# Mutating a minibinder against a Bacteroidota arginine repressor

The target was the arginine repressor from Bacteroidota.

Target sequence: MTKEKRLKAIRQIITTKKVGSQEELINNLTDLGFELTQATLSRDLKQLKVGRIPYQHGFKYVISDEFVSIQNPKNYSPLAFGFLAIEFSHNIAIIKTMPAYSHTIADAIDRAEMNEIIGTVAGNDTIIAVIREGVSHDQVLKAMSKYLPELKDRLLR

Starting binder sequence: QIYRLRLSPEEIKRRVQIFVPAPDEDISDEEEERHLREQFGPILEQYREHGLLTDEEVEAIMEEIIRQYKEARAAQ

Structure prediction before any mutation:
């Protein structure tokens, strides 16, 4: 049994069944003909970026791309999650975000093509947005709320 | 001039349900609490640093997360 086949089987089991312990997962893998230790499984789970969440009367293993749909499929908004604050200095807006969310938010701002913002640069947790000359900070806030409606009426001084 | 995204502590708690890597089998309650604090603590601190949570609210949310995982472990 190759490592590639084992990893594929782990992903399949996790996505199709409620499994929340390494013992349960090893039992499922053994039924498919794999032989492995818990140490090997632990390394495989780390490589696949498997997590676990409290679920019913125990845990459920989840993969990162499935986690969001399980927890909040219809109420989830990546922009509302990652956006923390906006601070203005002259024609610069500094937007603070959760770590690793700045690129997603900056992309949404750029794709909105709002006249108020010339462009953005994103780091890991900070976006620098350049405000067009003659545009007030209130105009930027209004534009942000129009194009990023998750922010509407939710930004406080 | 700074504007912060208005969120209740309950909304923040729902949003910080991040993907937590599965721990090794057979960790103690103390080890799992340490793992959870390592995963959630920096995120809750970002909210505190930006004025969205108080120190007390950060600890309350962290304690509730730890409680949920402890209950799940006891039930499994």

Nothing was measured in the lab; every structure and every effect was computed.

## Variant 1

Our model suggested that Ile43 to Thr with Gln68 to Ile left recognition of the target about the same. Threonine rested against target Met98 as isoleucine had, while the new Ile68 settled onto target Pro54, which glutamine had only grazed. A like-charge approach between binder Arg73 and target Arg52 also disappeared, without net benefit. The starting design remained the current lead.

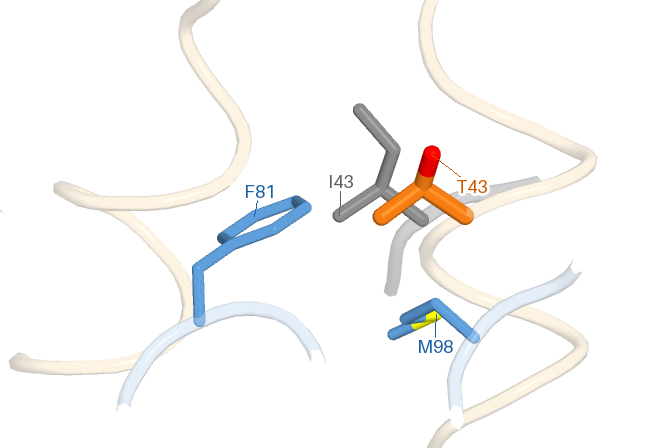
Ile43 to Thr beside target Phe81 and Met98, with the old side chain gray, the new one orange and target residues blue. Each close-up shows one of several predicted models, with close polar atoms joined by dashes; the description keeps to bonds found in a majority of the models.

## Variant 2

Leu5 to Met and Arg73 to Gln were evaluated together, and this binder was predicted to bind more strongly than the current lead. In the binder's strand, Met5 kept the backbone hydrogen bond to target Leu84 and added packing against that residue and Leu151. In the third helix, Gln73 lay against target Phe59 and removed a positive charge near target Arg52. Better hydrophobic filling or less repulsion could explain the gain, and both mutations were carried forward.

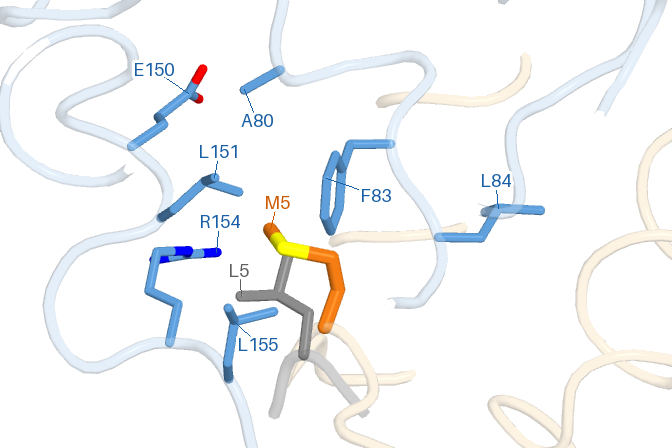
Leu5 to Met among target Phe83, Leu84, Leu151, Arg154 and Leu155.

## Variant 3

With Glu11 to Ala, predicted affinity fell far below that of the current lead. Glu11, in the first helix, had formed a salt bridge with target Arg154, and without it the binder could not be placed reliably. That charge pair probably helped anchor the helix, and Glu11 stayed.

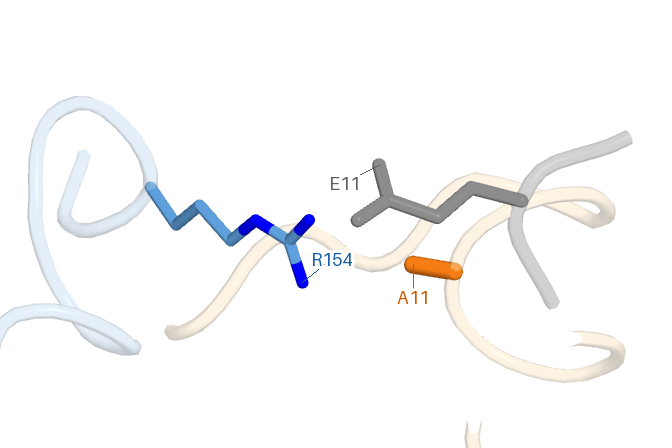
Glu11 to Ala beside target Arg154.

## Variant 4

Were Ile2 to Phe, Arg4 to Glu, Tyr69 to Asn and Gln76 to Glu made together, recognition was expected to deteriorate sharply. In the lead, binder Ile2 touched target Glu87, Arg4 paired its backbone with target Leu156, Tyr69 covered target Pro54 and Phe59, and Gln76 made only glancing contacts. No trustworthy complex emerged, so the set was dropped without any one mutation taking the blame.

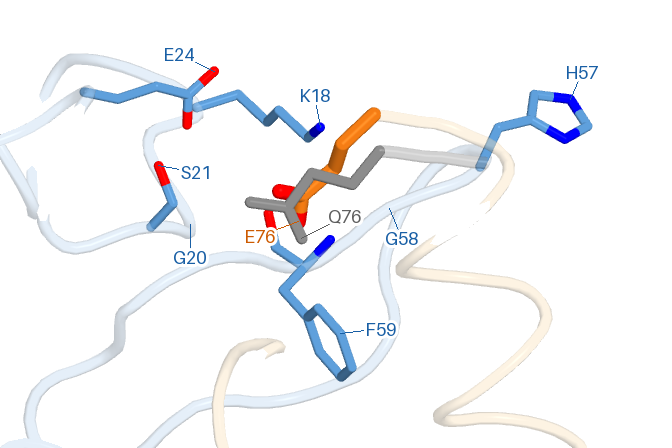
Gln76 to Glu, laid onto the earlier design's pose, near target Gly20, Ser21, His57 and Phe59.

## Variant 5

When Arg4 to Leu was applied alone, modelled contact with the target weakened greatly, and the binding mode became uncertain. Arginine's hydrogen bond to target Leu156 ran through the backbone, which leucine could also supply, so the contacts did not explain the loss. Arg4 was retained.

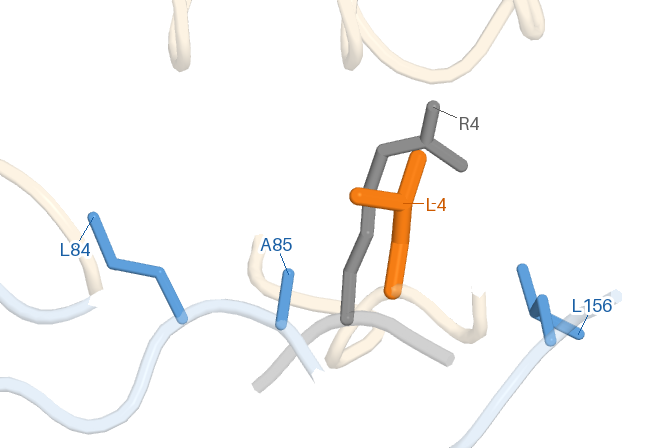
Arg4 to Leu near target Leu84, Ala85 and Leu156.

## Variant 6

Our model suggested that combining Phe19 to Leu, Pro21 to Leu, Gln68 to Met and Gln73 to Arg hindered recognition. Binder Phe19, in the first helix, had spanned target Phe81, Met98 and Tyr101, whereas leucine reached only Phe81. Leu21 met target Lys49, and Met68 and Arg73 kept the contacts with target Pro54 and Phe59, respectively. Gains elsewhere, including a salt bridge from binder Glu32 to target Arg52, did not compensate. The shorter reach at 19 and the restored charge at 73 were both plausible causes, and nothing was kept.

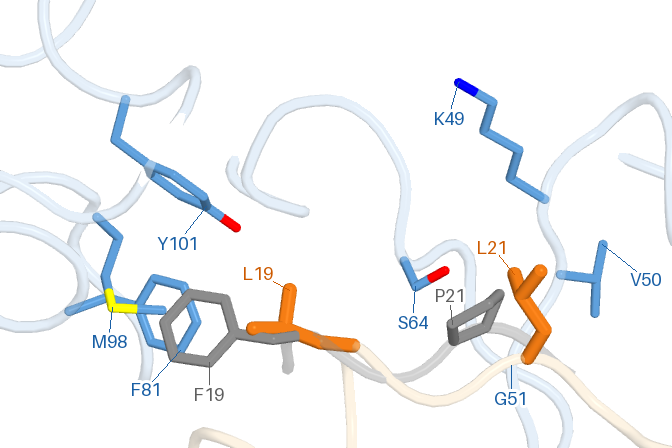
Phe19 to Leu and Pro21 to Leu with target Lys49, Phe81, Met98 and Tyr101.

## Variant 7

Arg4 to Asn, Leu7 to Ala, Arg14 to Ser and Ala72 to Ser were evaluated next, giving a binder predicted to bind far more weakly than the current lead. Binder Leu7 and Arg14 had only brushed the target, while Ala72 had nestled against target Pro54, Gly58 and Phe59. The variant had no dependable placement and was discarded. Given variant 5, replacing Arg4 alongside target Leu156 may have contributed.

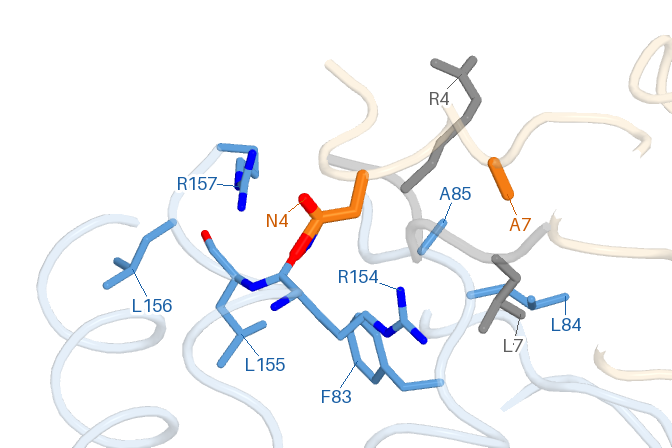
Arg4 to Asn and Leu7 to Ala near target Leu84, Ala85, Arg154 and Leu156.

## Variant 8

With Phe19 to Met, predicted affinity improved over the current lead. Methionine touched the same target residues as phenylalanine: Phe81, Met98 and Tyr101. Its flexible, unbranched chain may have fitted this patch more comfortably than a rigid ring, while keeping the reach that leucine had lacked. Met19 was carried forward.

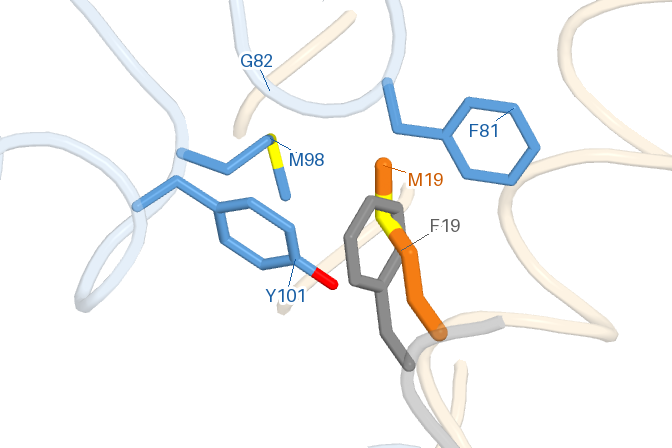
Phe19 to Met beside target Phe81, Met98 and Tyr101.

## Variant 9

Were Ala22 to Lys made, recognition was predicted to deteriorate severely. This binder loop residue had lightly touched target Gly51 and Arg52, and with lysine no convincing arrangement was found. A long cationic side chain may have been too bulky there, or repelled by Arg52. Alanine stayed.

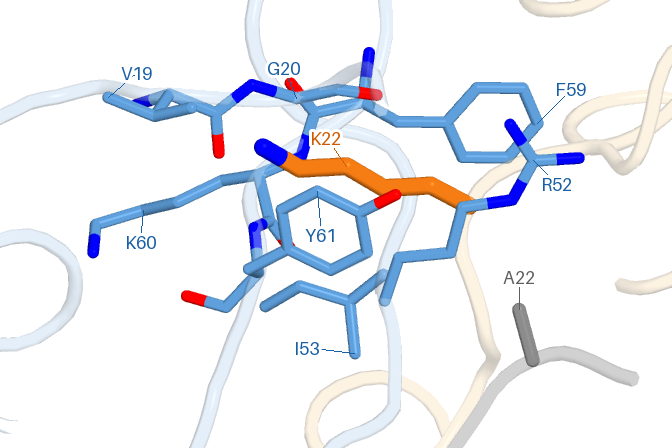
Ala22 to Lys, laid onto the earlier design's pose, near target Arg52, Ile53, Phe59 and Tyr61.

## Variant 10

When Arg4 to Glu and Glu25 to Lys were applied, contact with the target was expected to weaken. Glu4 preserved the backbone bond to target Leu156, but Lys25 gave up the loop's hydrogen bond to target Tyr61. Binder Arg6 and His50 also lost their packing against target Arg154 and Lys96, respectively. Neither mutation was kept. Since this variant suffered less than Arg4 to Leu, positive charge alone seemed unlikely to explain the preference at position 4.

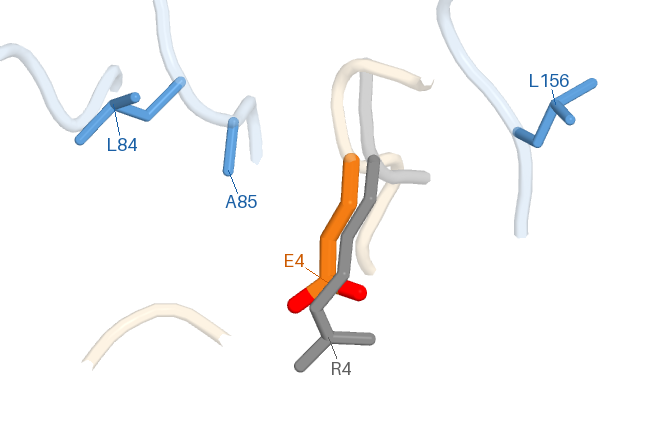
Arg4 to Glu near target Leu84, Ala85 and Leu156.

## Variant 11

Our model suggested that Arg15 to Tyr enhanced recognition. In the first helix, arginine had leaned on target Phe81 while holding its charge near target Arg154. Tyrosine kept Phe81 and added target Ala80, probably trading repulsion for packing. Elsewhere, binder Tyr3 and Arg6 gained hydrogen bonds to target Arg157 and Arg154, respectively, although binder Asp24 lost its salt bridge to target Lys46. Tyr15 joined the lead.

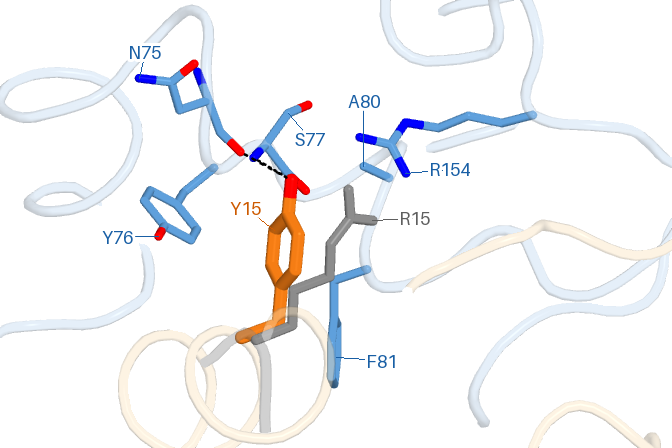
Arg15 to Tyr among target Asn75, Tyr76, Ala80, Phe81 and Arg154.

## Variant 12

Arg6 to Lys, Glu32 to Phe, Leu36 to Tyr and Gln46 to Thr were evaluated as a set, and computed binding was stronger than for the current lead. Lys6 reproduced arginine's contacts with target Arg154 and Leu156. In the second helix, Phe32 surrendered a salt bridge to target Arg52 and just reached target Phe59. Tyr36 skimmed target Arg52, where leucine had made no lasting contact, and Thr46 held target Met98 but let go of Pro99. These contacts offered no clear reason for the gain. All four mutations were carried forward.

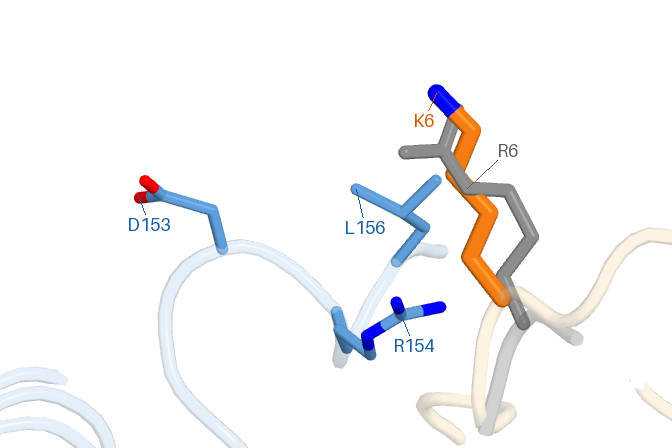
Arg6 to Lys beside target Asp153, Arg154 and Leu156.

## Variant 13

With Arg4 to Lys, Met5 to Leu, Tyr47 to Arg and Leu52 to Glu, predicted affinity diminished greatly. Positions 4 and 5 kept their backbone bonds, but Leu5 exchanged packing on target Leu84 and Leu151 for Ala80 and Leu155. Arg47 still bonded to the backbone of target Phe81, yet both it and binder Met19 lost target Met98. Glu52, like leucine, scarcely reached target Leu84. Added charge beside this hydrophobic surface may have hurt, but no mutation was isolated, and none was kept.

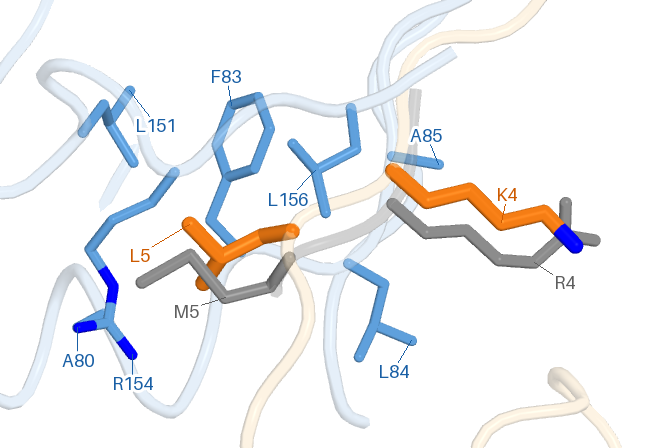
Met5 to Leu and Arg4 to Lys with target Phe83, Leu84, Leu151, Arg154 and Leu156.

## Variant 14

Were Tyr69 to Phe made, recognition was expected to deteriorate markedly. Removing the hydroxyl from this third-helix residue eliminated its hydrogen bond to the backbone of target Arg52, and the ring left target Pro54 while keeping Phe59. Binder Met19 also lost target Met98 and Tyr101, and binder Ala22 lost its backbone bond to target Val50. The hydroxyl therefore seemed to position more than its own ring, and Tyr69 stayed.

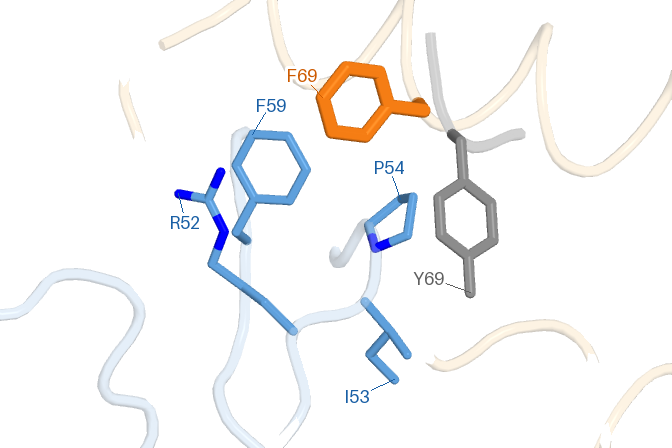
Tyr69 to Phe beside target Arg52, Ile53, Pro54 and Phe59.

## Variant 15

When His50 to Asp was applied, modelled contact with the target weakened. In the second helix, histidine had lain against target Leu84 and Lys96, whereas aspartate kept only Leu84 and formed no salt bridge with the lysine. The ring's packing apparently mattered more than a complementary charge, so His50 remained.

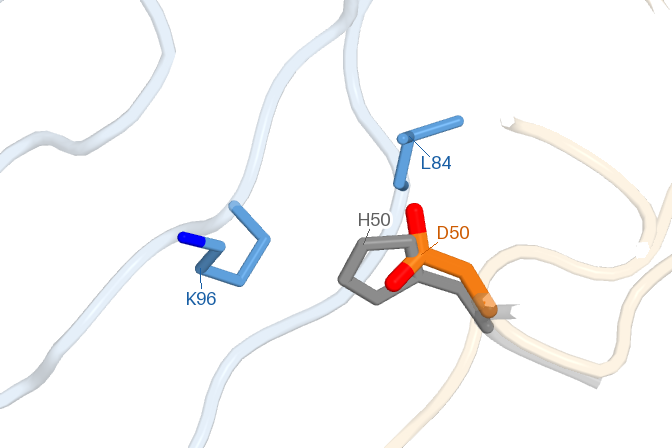
His50 to Asp beside target Leu84 and Lys96.

## Variant 16

Our model suggested that Leu7 to Pro strongly hindered recognition. In the loop after the strand, leucine had grazed target Ala80 and Arg154, and proline grazed only the latter. Along the binder's first helix, Tyr15 moved from target Ala80 to Tyr76, Ile18 lost target Tyr76, and Met19 traded target Phe81 for Phe67. Proline's restricted backbone may have redirected the helix, and the mutation was dropped.

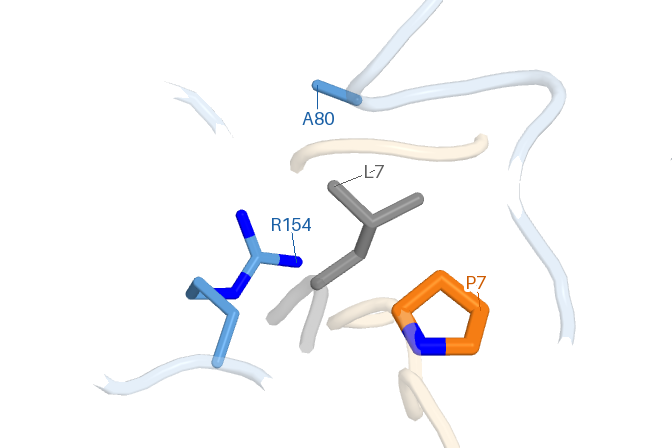
Leu7 to Pro near target Ala80 and Arg154.

## The final design and what the target favored

Variant 12 was the best overall, with a confidently modelled interface and far better predicted binding than the start. It carried Leu5 to Met, Arg6 to Lys, Arg15 to Tyr, Phe19 to Met, Glu32 to Phe, Leu36 to Tyr, Gln46 to Thr and Arg73 to Gln.

Final binder sequence: QIYRMKLSPEEIKRYVQIMVPAPDEDISDEEFERHYREQFGPILETYREHGLLTDEEVEAIMEEIIRQYKEAQAAQ

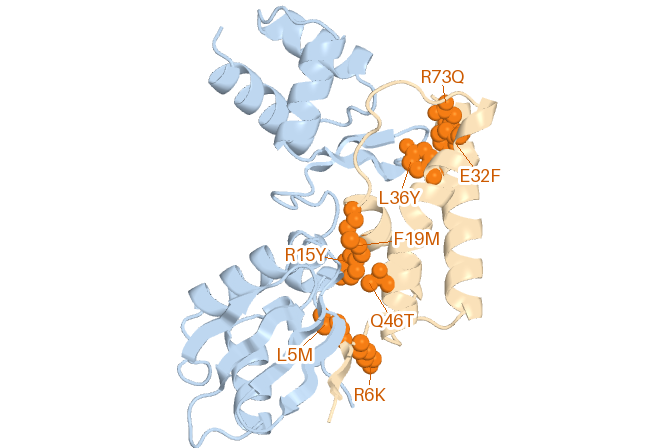
The whole final complex, with the target pale blue, the binder pale orange and side chains that differ from the start as orange spheres.

The predictions favored a binder whose first six residues paired through their backbone with target Leu84, Ile86, Phe88, Arg154 and Leu156, with Tyr3 and Met5 supplying hydrophobic packing. The first helix did best with an acid at 11 facing target Arg154, a neutral aromatic at 15 on target Ala80 and Phe81, and a flexible methionine at 19 across target Phe81, Met98 and Tyr101. Further along, the favored design laid the rings of Tyr47 and His50 on target Leu84, and bonded the Tyr69 hydroxyl to the backbone of target Arg52.

The predictions argued against proline at binder position 7, lysine at 22, aspartate at 50, and removal of the Glu11 carboxylate or the Tyr69 hydroxyl. They also favored keeping binder Arg4: every variant that replaced it fared worse, even though its only steady contact ran through the backbone.